The target is a type II toxin-antitoxin system RelE/ParE family toxin from Brevundimonas sp.

Target sequence, possibly one domain of the protein: MNRAVVYTLAAERDLLAIYRFIARDKPDAALAYVTDIREKLESLAEFPMMGRAVGKARLWPVQPNALAKYRVLQREVEIIRIVYAGQGL

Starting minibinder, the first parent sequence: DGKSNTVEFNGQEYDSKESMDMIKAIIRLYVEDDDEEDEEEVIDIASEFIEFLSDEELDEVADEAVELGSKSEEFAEKAVRIIEKLKERLQ

All structures here are computed, and each edit's effect is inferred from the modelled interface rather than measured.

## Candidate 1

What happens when L29F puts an aromatic ring in the binder's first helix?

Prediction: The candidate is expected to be a weaker binder, so the parent sequence stays. L29 rests against target L59, K69, R81 and V83. Phenylalanine keeps these neighbours and adds L67 and A68, but binder M22 trades target N65 and A66 for L67. The rigid ring may fit this patch less comfortably than leucine.

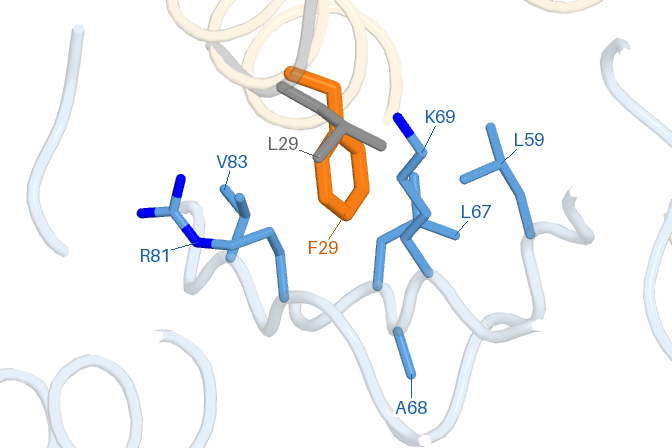
L29F beside target L59, L67, K69, R81 and V83, with the old side chain gray, the new one orange and target residues blue. Each close-up shows one of several predicted models, with close polar atoms joined by dashes; the text follows the consensus of the predictions, so the two can differ.

## Candidate 2

How does the binder respond to K24G, in the same helix?

Prediction: It is predicted to bind more weakly, and the edit is dropped. K24 lies against target L89, which glycine hardly reaches. Binder Y14 and M22 also leave target P61, although Y14 gains a hydrogen bond to the backbone of target P64. Lost packing and glycine's tendency to loosen helices could both contribute.

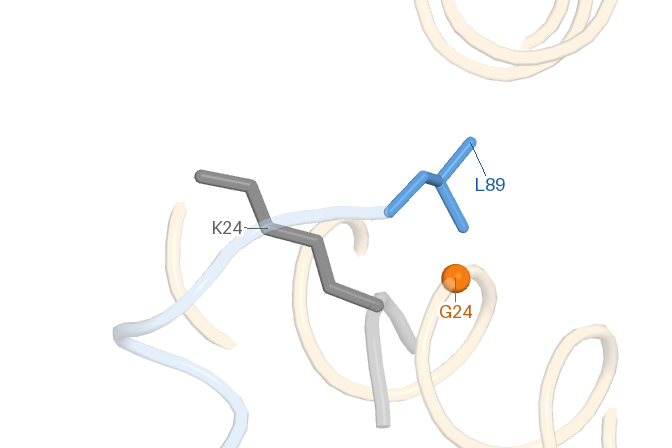
K24G and target L89.

## Candidate 3

Does E41N, in the binder's second helix, make a difference?

Prediction: Expected binding is essentially unchanged, and the parent sequence is kept. E41 touches target V54 and hydrogen-bonds to the backbone of G55. Asparagine retains only the V54 contact, suggesting that the charge and hydrogen bond are dispensable.

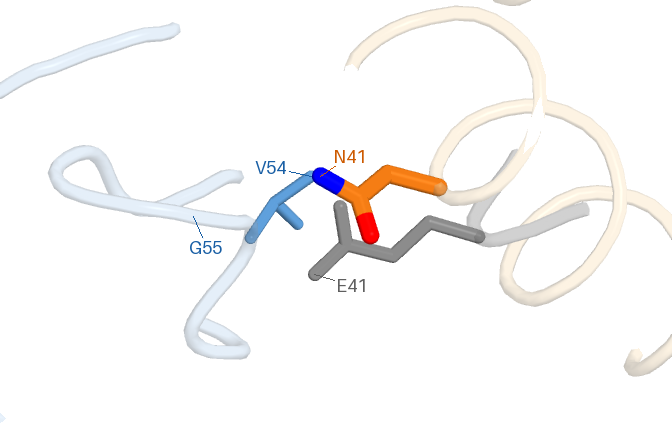
E41N with target V54 and G55.

## Candidate 4

What follows from combining M22W/D33Y/F75V?

Prediction: This is expected to be a much weaker binder, and no edit is retained. In the first helix, tryptophan at 22 gives up methionine's contacts with target P61 and P64 and reaches L67, V83 and A85. Tyrosine at 33 replaces a salt bridge to target K69 with packing against R81. In the fourth helix, valine at 75 loses target L89. Added bulk or lost charge pairing could be responsible, but the effects cannot be separated.

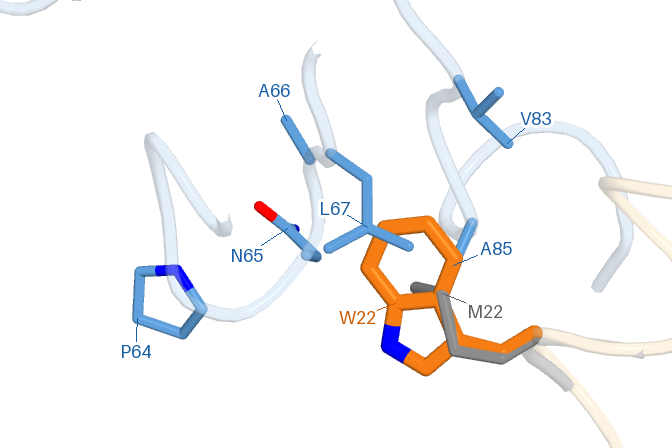
M22W with target P64, N65, A66, L67, V83 and A85, the old binder overlaid on the new pose.

## Candidate 5

How does Y14D/L29M/E41W fare?

Prediction: Binding is predicted to be far weaker, so the parent sequence stands. Aspartate at 14, in the second strand, loses tyrosine's contact with target P61. Methionine at 29 holds only target V83, and tryptophan at 41 touches V54 without the hydrogen bond to G55. The binder shifts, and its F9 and N10 lose their hold on target R52, P61 and M50. No one edit can be blamed.

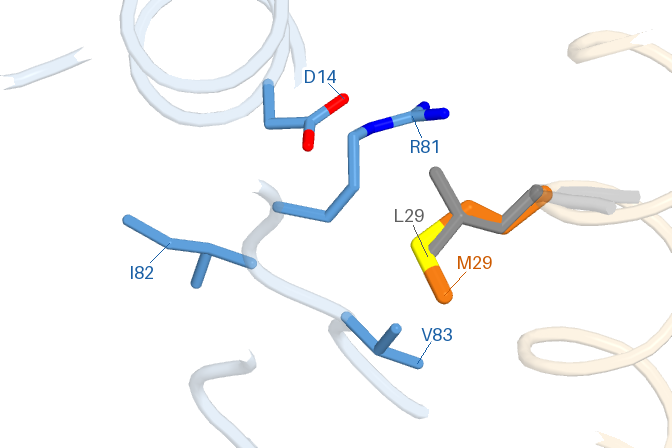
L29M with target D14, R81, I82 and V83, the old binder overlaid on the new pose.

## Candidate 6

What is the effect of N10G, in the loop between the binder's first two strands?

Prediction: The candidate is predicted to bind about as well as the parent sequence and is not adopted. N10 hydrogen-bonds to the backbone of target M50 and leans on P61, whereas glycine only grazes P61. New contacts, such as binder Q12 with target P64, may compensate, and loops often accommodate glycine.

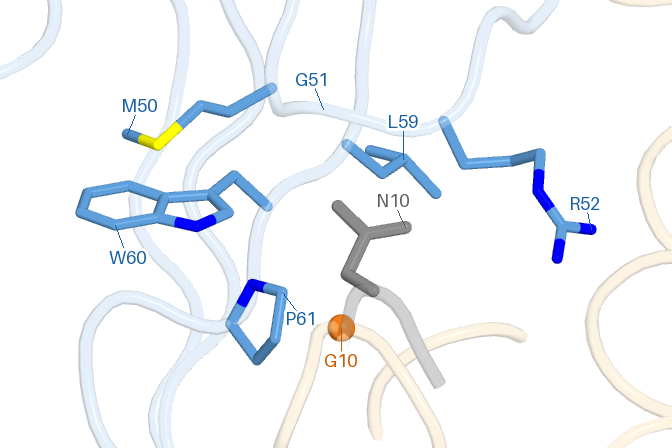
N10G near target M50, R52 and P61.

## Candidate 7

Does shortening a second-strand side chain with Q12S matter?

Prediction: No real change in binding is expected, and Q12 remains. Glutamine only brushes target P61, and serine has no lasting contact, so there is probably little to lose.

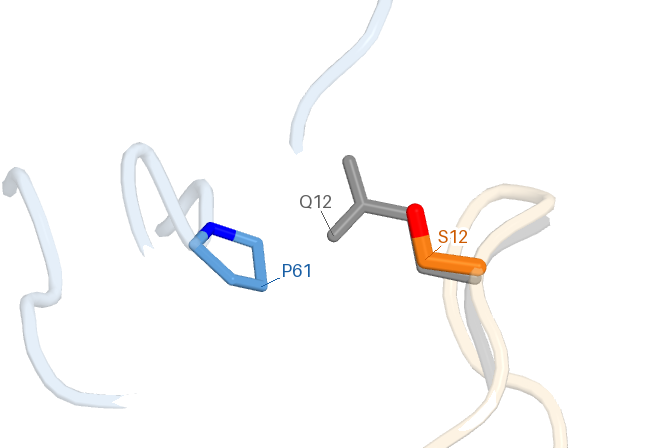
Q12S and target P61.

## Candidate 8

What does E41A do to the second helix's hold on the target?

Prediction: Binding is predicted to stay at about the same level, leaving the parent sequence in place. Alanine still touches target V54 but cannot make glutamate's hydrogen bond to G55. As with E41N, a shorter, uncharged side chain seems sufficient.

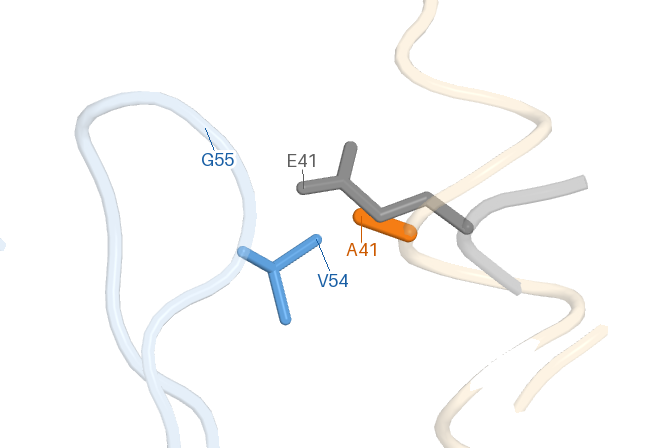
E41A with target V54 and G55.

## Candidate 9

What comes of Y14K/M22F/I26V?

Prediction: A far weaker binder is expected, and the edits are discarded. In the parent sequence, Y14 and M22 both meet target P61, M22 also lines P64 to A66, and I26 in the first helix skims L67. The candidate has no reliable modelled placement, so its contacts cannot explain the result.

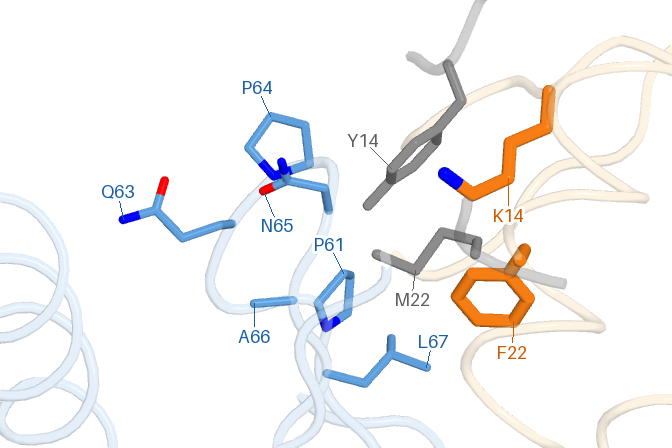
M22F and Y14K near target P61 and Q63 to L67.

## Candidate 10

What happens when R28F exchanges a charge for a ring in the first helix?

Prediction: The candidate is predicted to bind more tightly and becomes the parent sequence. R28 lies against target V83 and L89 and hydrogen-bonds to Q87 and the backbone of Y84. Phenylalanine keeps only V83. Meanwhile, binder I27 leaves target L89, binder M22 gains target L67, and binder K24 settles against target A85, hydrogen-bonding to its backbone. A nonpolar ring may suit V83 better than arginine does, and the new K24 contact may also help.

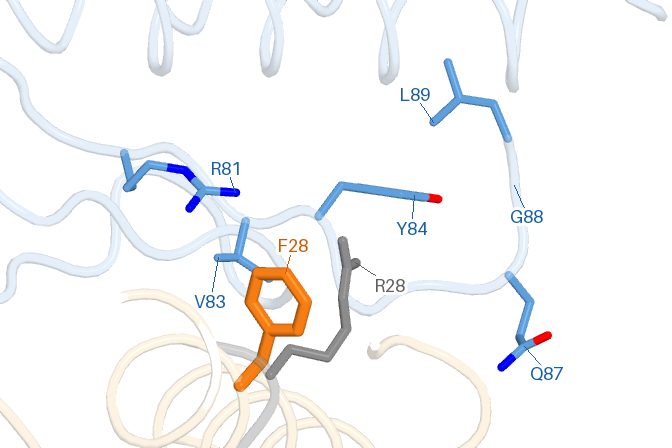
R28F with target R81, V83, Y84, Q87 and L89.

## Candidate 11

With F28 in place, how does K24F/D35E/E48Q perform?

Prediction: It is expected to be a much weaker binder, so the parent sequence is unchanged. Phenylalanine at 24 loses both the packing and the hydrogen bond to target A85. Glutamine at 48, in the second helix, gives up a salt bridge to target R52. Glutamate at loop position 35 meets target K69 more fully than aspartate does. The lost polar links plausibly outweigh that gain, though neither is tested alone.

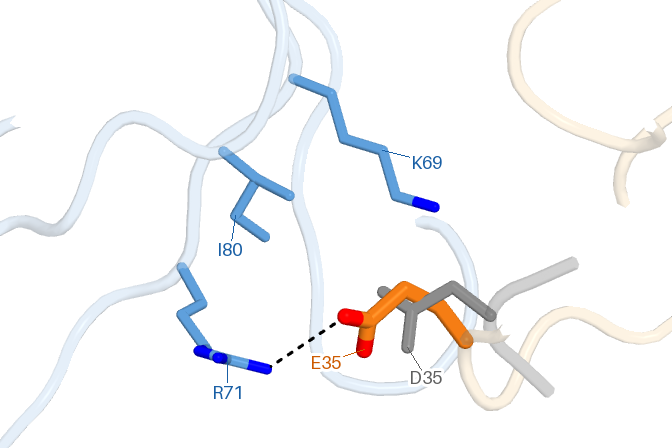
D35E with target K69, R71 and I80.

## Candidate 12

What is the outcome of M22Q/L29Y/D33V, all in the first helix?

Prediction: Much weaker binding is predicted, and all three edits are dropped. Glutamine at 22 keeps target P61 but trades packing on N65, A66 and L67 for hydrogen bonds to the backbone of Q63 and P64. Tyrosine at 29 exchanges target R81 for L59. Valine at 33 touches R81 and V83 but forfeits aspartate's salt bridges to target K69 and R81. Poorer nonpolar fit and lost charge pairing may share the blame.

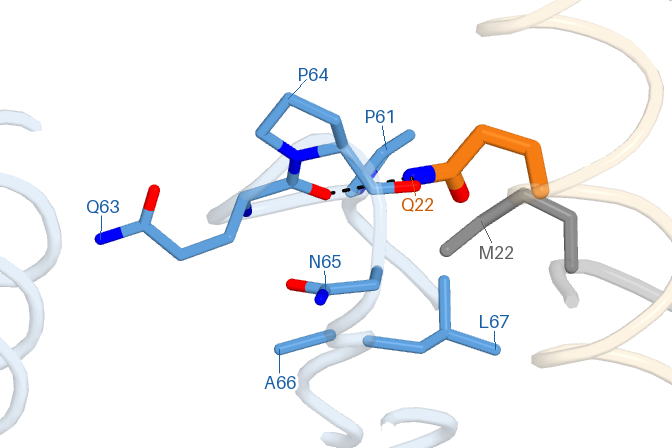
M22Q beside target P61 and Q63 to L67.

## Candidate 13

How does the binder respond when E37V/E41L/E48K replaces three glutamates?

Prediction: It is predicted to bind far more weakly, and the parent sequence stays. Loop residue E37 pairs with target K69, E48 pairs with target R52, and E37 and E41 both touch target V54. The candidate cannot be placed with confidence, so its contacts are unknown. Since position 41 tolerates other replacements, removing the salt bridges and bringing lysine near R52 are plausible causes.

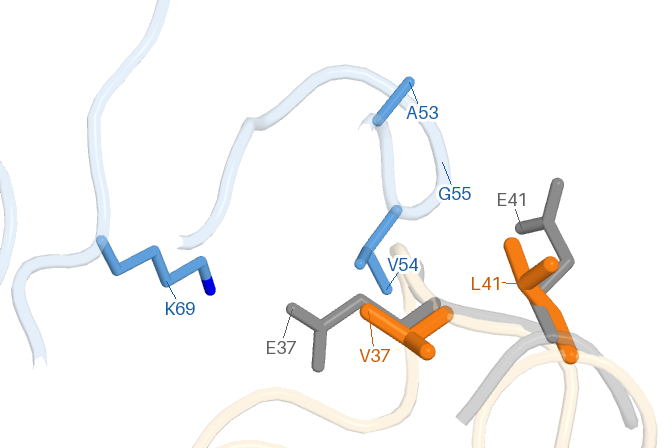
E41L and E37V with target A53, V54, G55 and K69.

## Candidate 14

Where does F9K/Y14M/E36L leave the binder?

Prediction: The result is expected to be a far weaker binder and is not carried forward. F9, in the first strand, rests on target R52 and P61, and lysine loses both. Methionine at 14 touches target P64 instead of P61. Leucine at loop position 36 swaps a salt bridge to target K56 for contact with V54. Removing both rings from P61 may be costly, but the lost salt bridge could matter too.

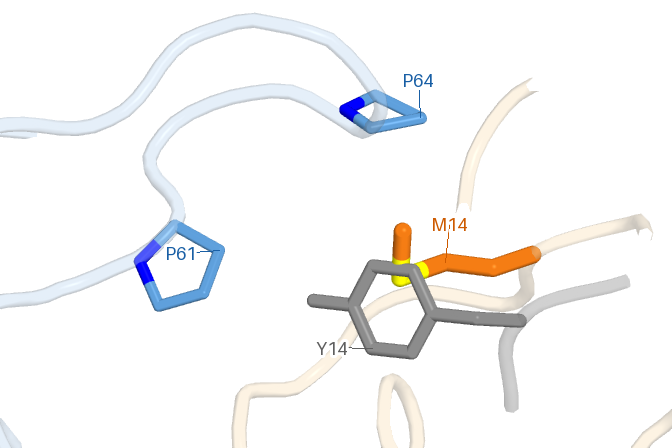
Y14M with target P61 and P64.

## Candidate 15

Does E64I, in the binder's third helix, alter binding?

Prediction: A weaker binder is expected, so E64 is kept. In the current parent sequence, glutamate has no persistent target contact, and isoleucine only grazes target L89. Binder K24, however, loses its packing and hydrogen bond to target A85. The cost may therefore be indirect, though the contacts do not show how it arises.

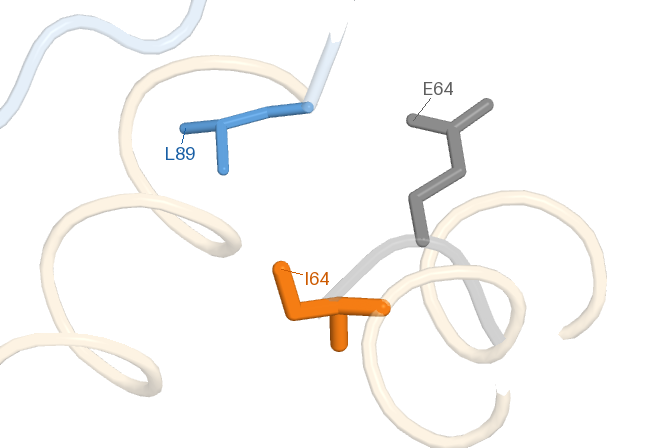
E64I and target L89.

## Candidate 16

What results from Y14F/D21N/F52L?

Prediction: Tighter binding is predicted, and all three edits enter the parent sequence. Phenylalanine at 14 keeps target P61 and adds P64. In the first helix, D21 simply rests against target N65 and A85, whereas asparagine hydrogen-bonds to N65 and Q87 while still touching A85. Binder Q12 also gains a hydrogen bond to the backbone of target P61. Loop position 52 has no steady target contact before or after. A nonpolar ring suits prolines, and an amide can donate hydrogen bonds that aspartate cannot, but no edit can be credited alone.

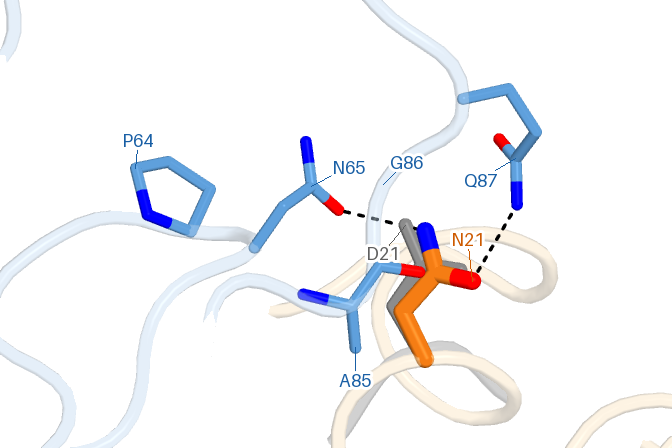
D21N with target P64, N65, A85, G86 and Q87.

## What the target wants

The best design carries Y14F/D21N/R28F/F52L and is predicted to bind far more tightly than the starting minibinder, with a confidently modelled interface.

Final sequence: DGKSNTVEFNGQEFDSKESMNMIKAIIFLYVEDDDEEDEEEVIDIASEFIELLSDEELDEVADEAVELGSKSEEFAEKAVRIIEKLKERLQ

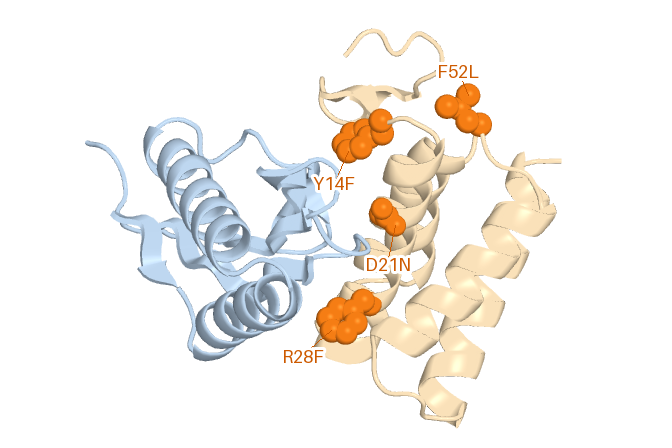
The final complex, with the target pale blue, the binder pale orange and side chains that differ from the start as orange spheres.

The predictions favor a nonpolar face on the binder's first helix, with M22, A25, F28 and L29 covering target L67, V83 and their neighbours. Phenylalanine at 28 is the only gain isolated to one edit. Bulk is not welcome everywhere: leucine is preferred to phenylalanine at 29, and methionine looks the safest choice at 22. Nearby, the favored design uses aromatic F9 and F14 against target P61, the amide of N21 for target N65 and Q87, and K24 for the backbone of target A85.

The predictions also favor keeping acidic partners for the target's basic residues: binder D33, D35 and E37 for K69, and E48 for R52. Binder positions 10, 12 and 41 tolerate smaller side chains. The changes to avoid are glycine at 24, phenylalanine at 29 and isoleucine at 64. Removing the rings at 9 and 14 or the acids at 33, 37 and 48 also looks risky, although that evidence comes only from combined edits.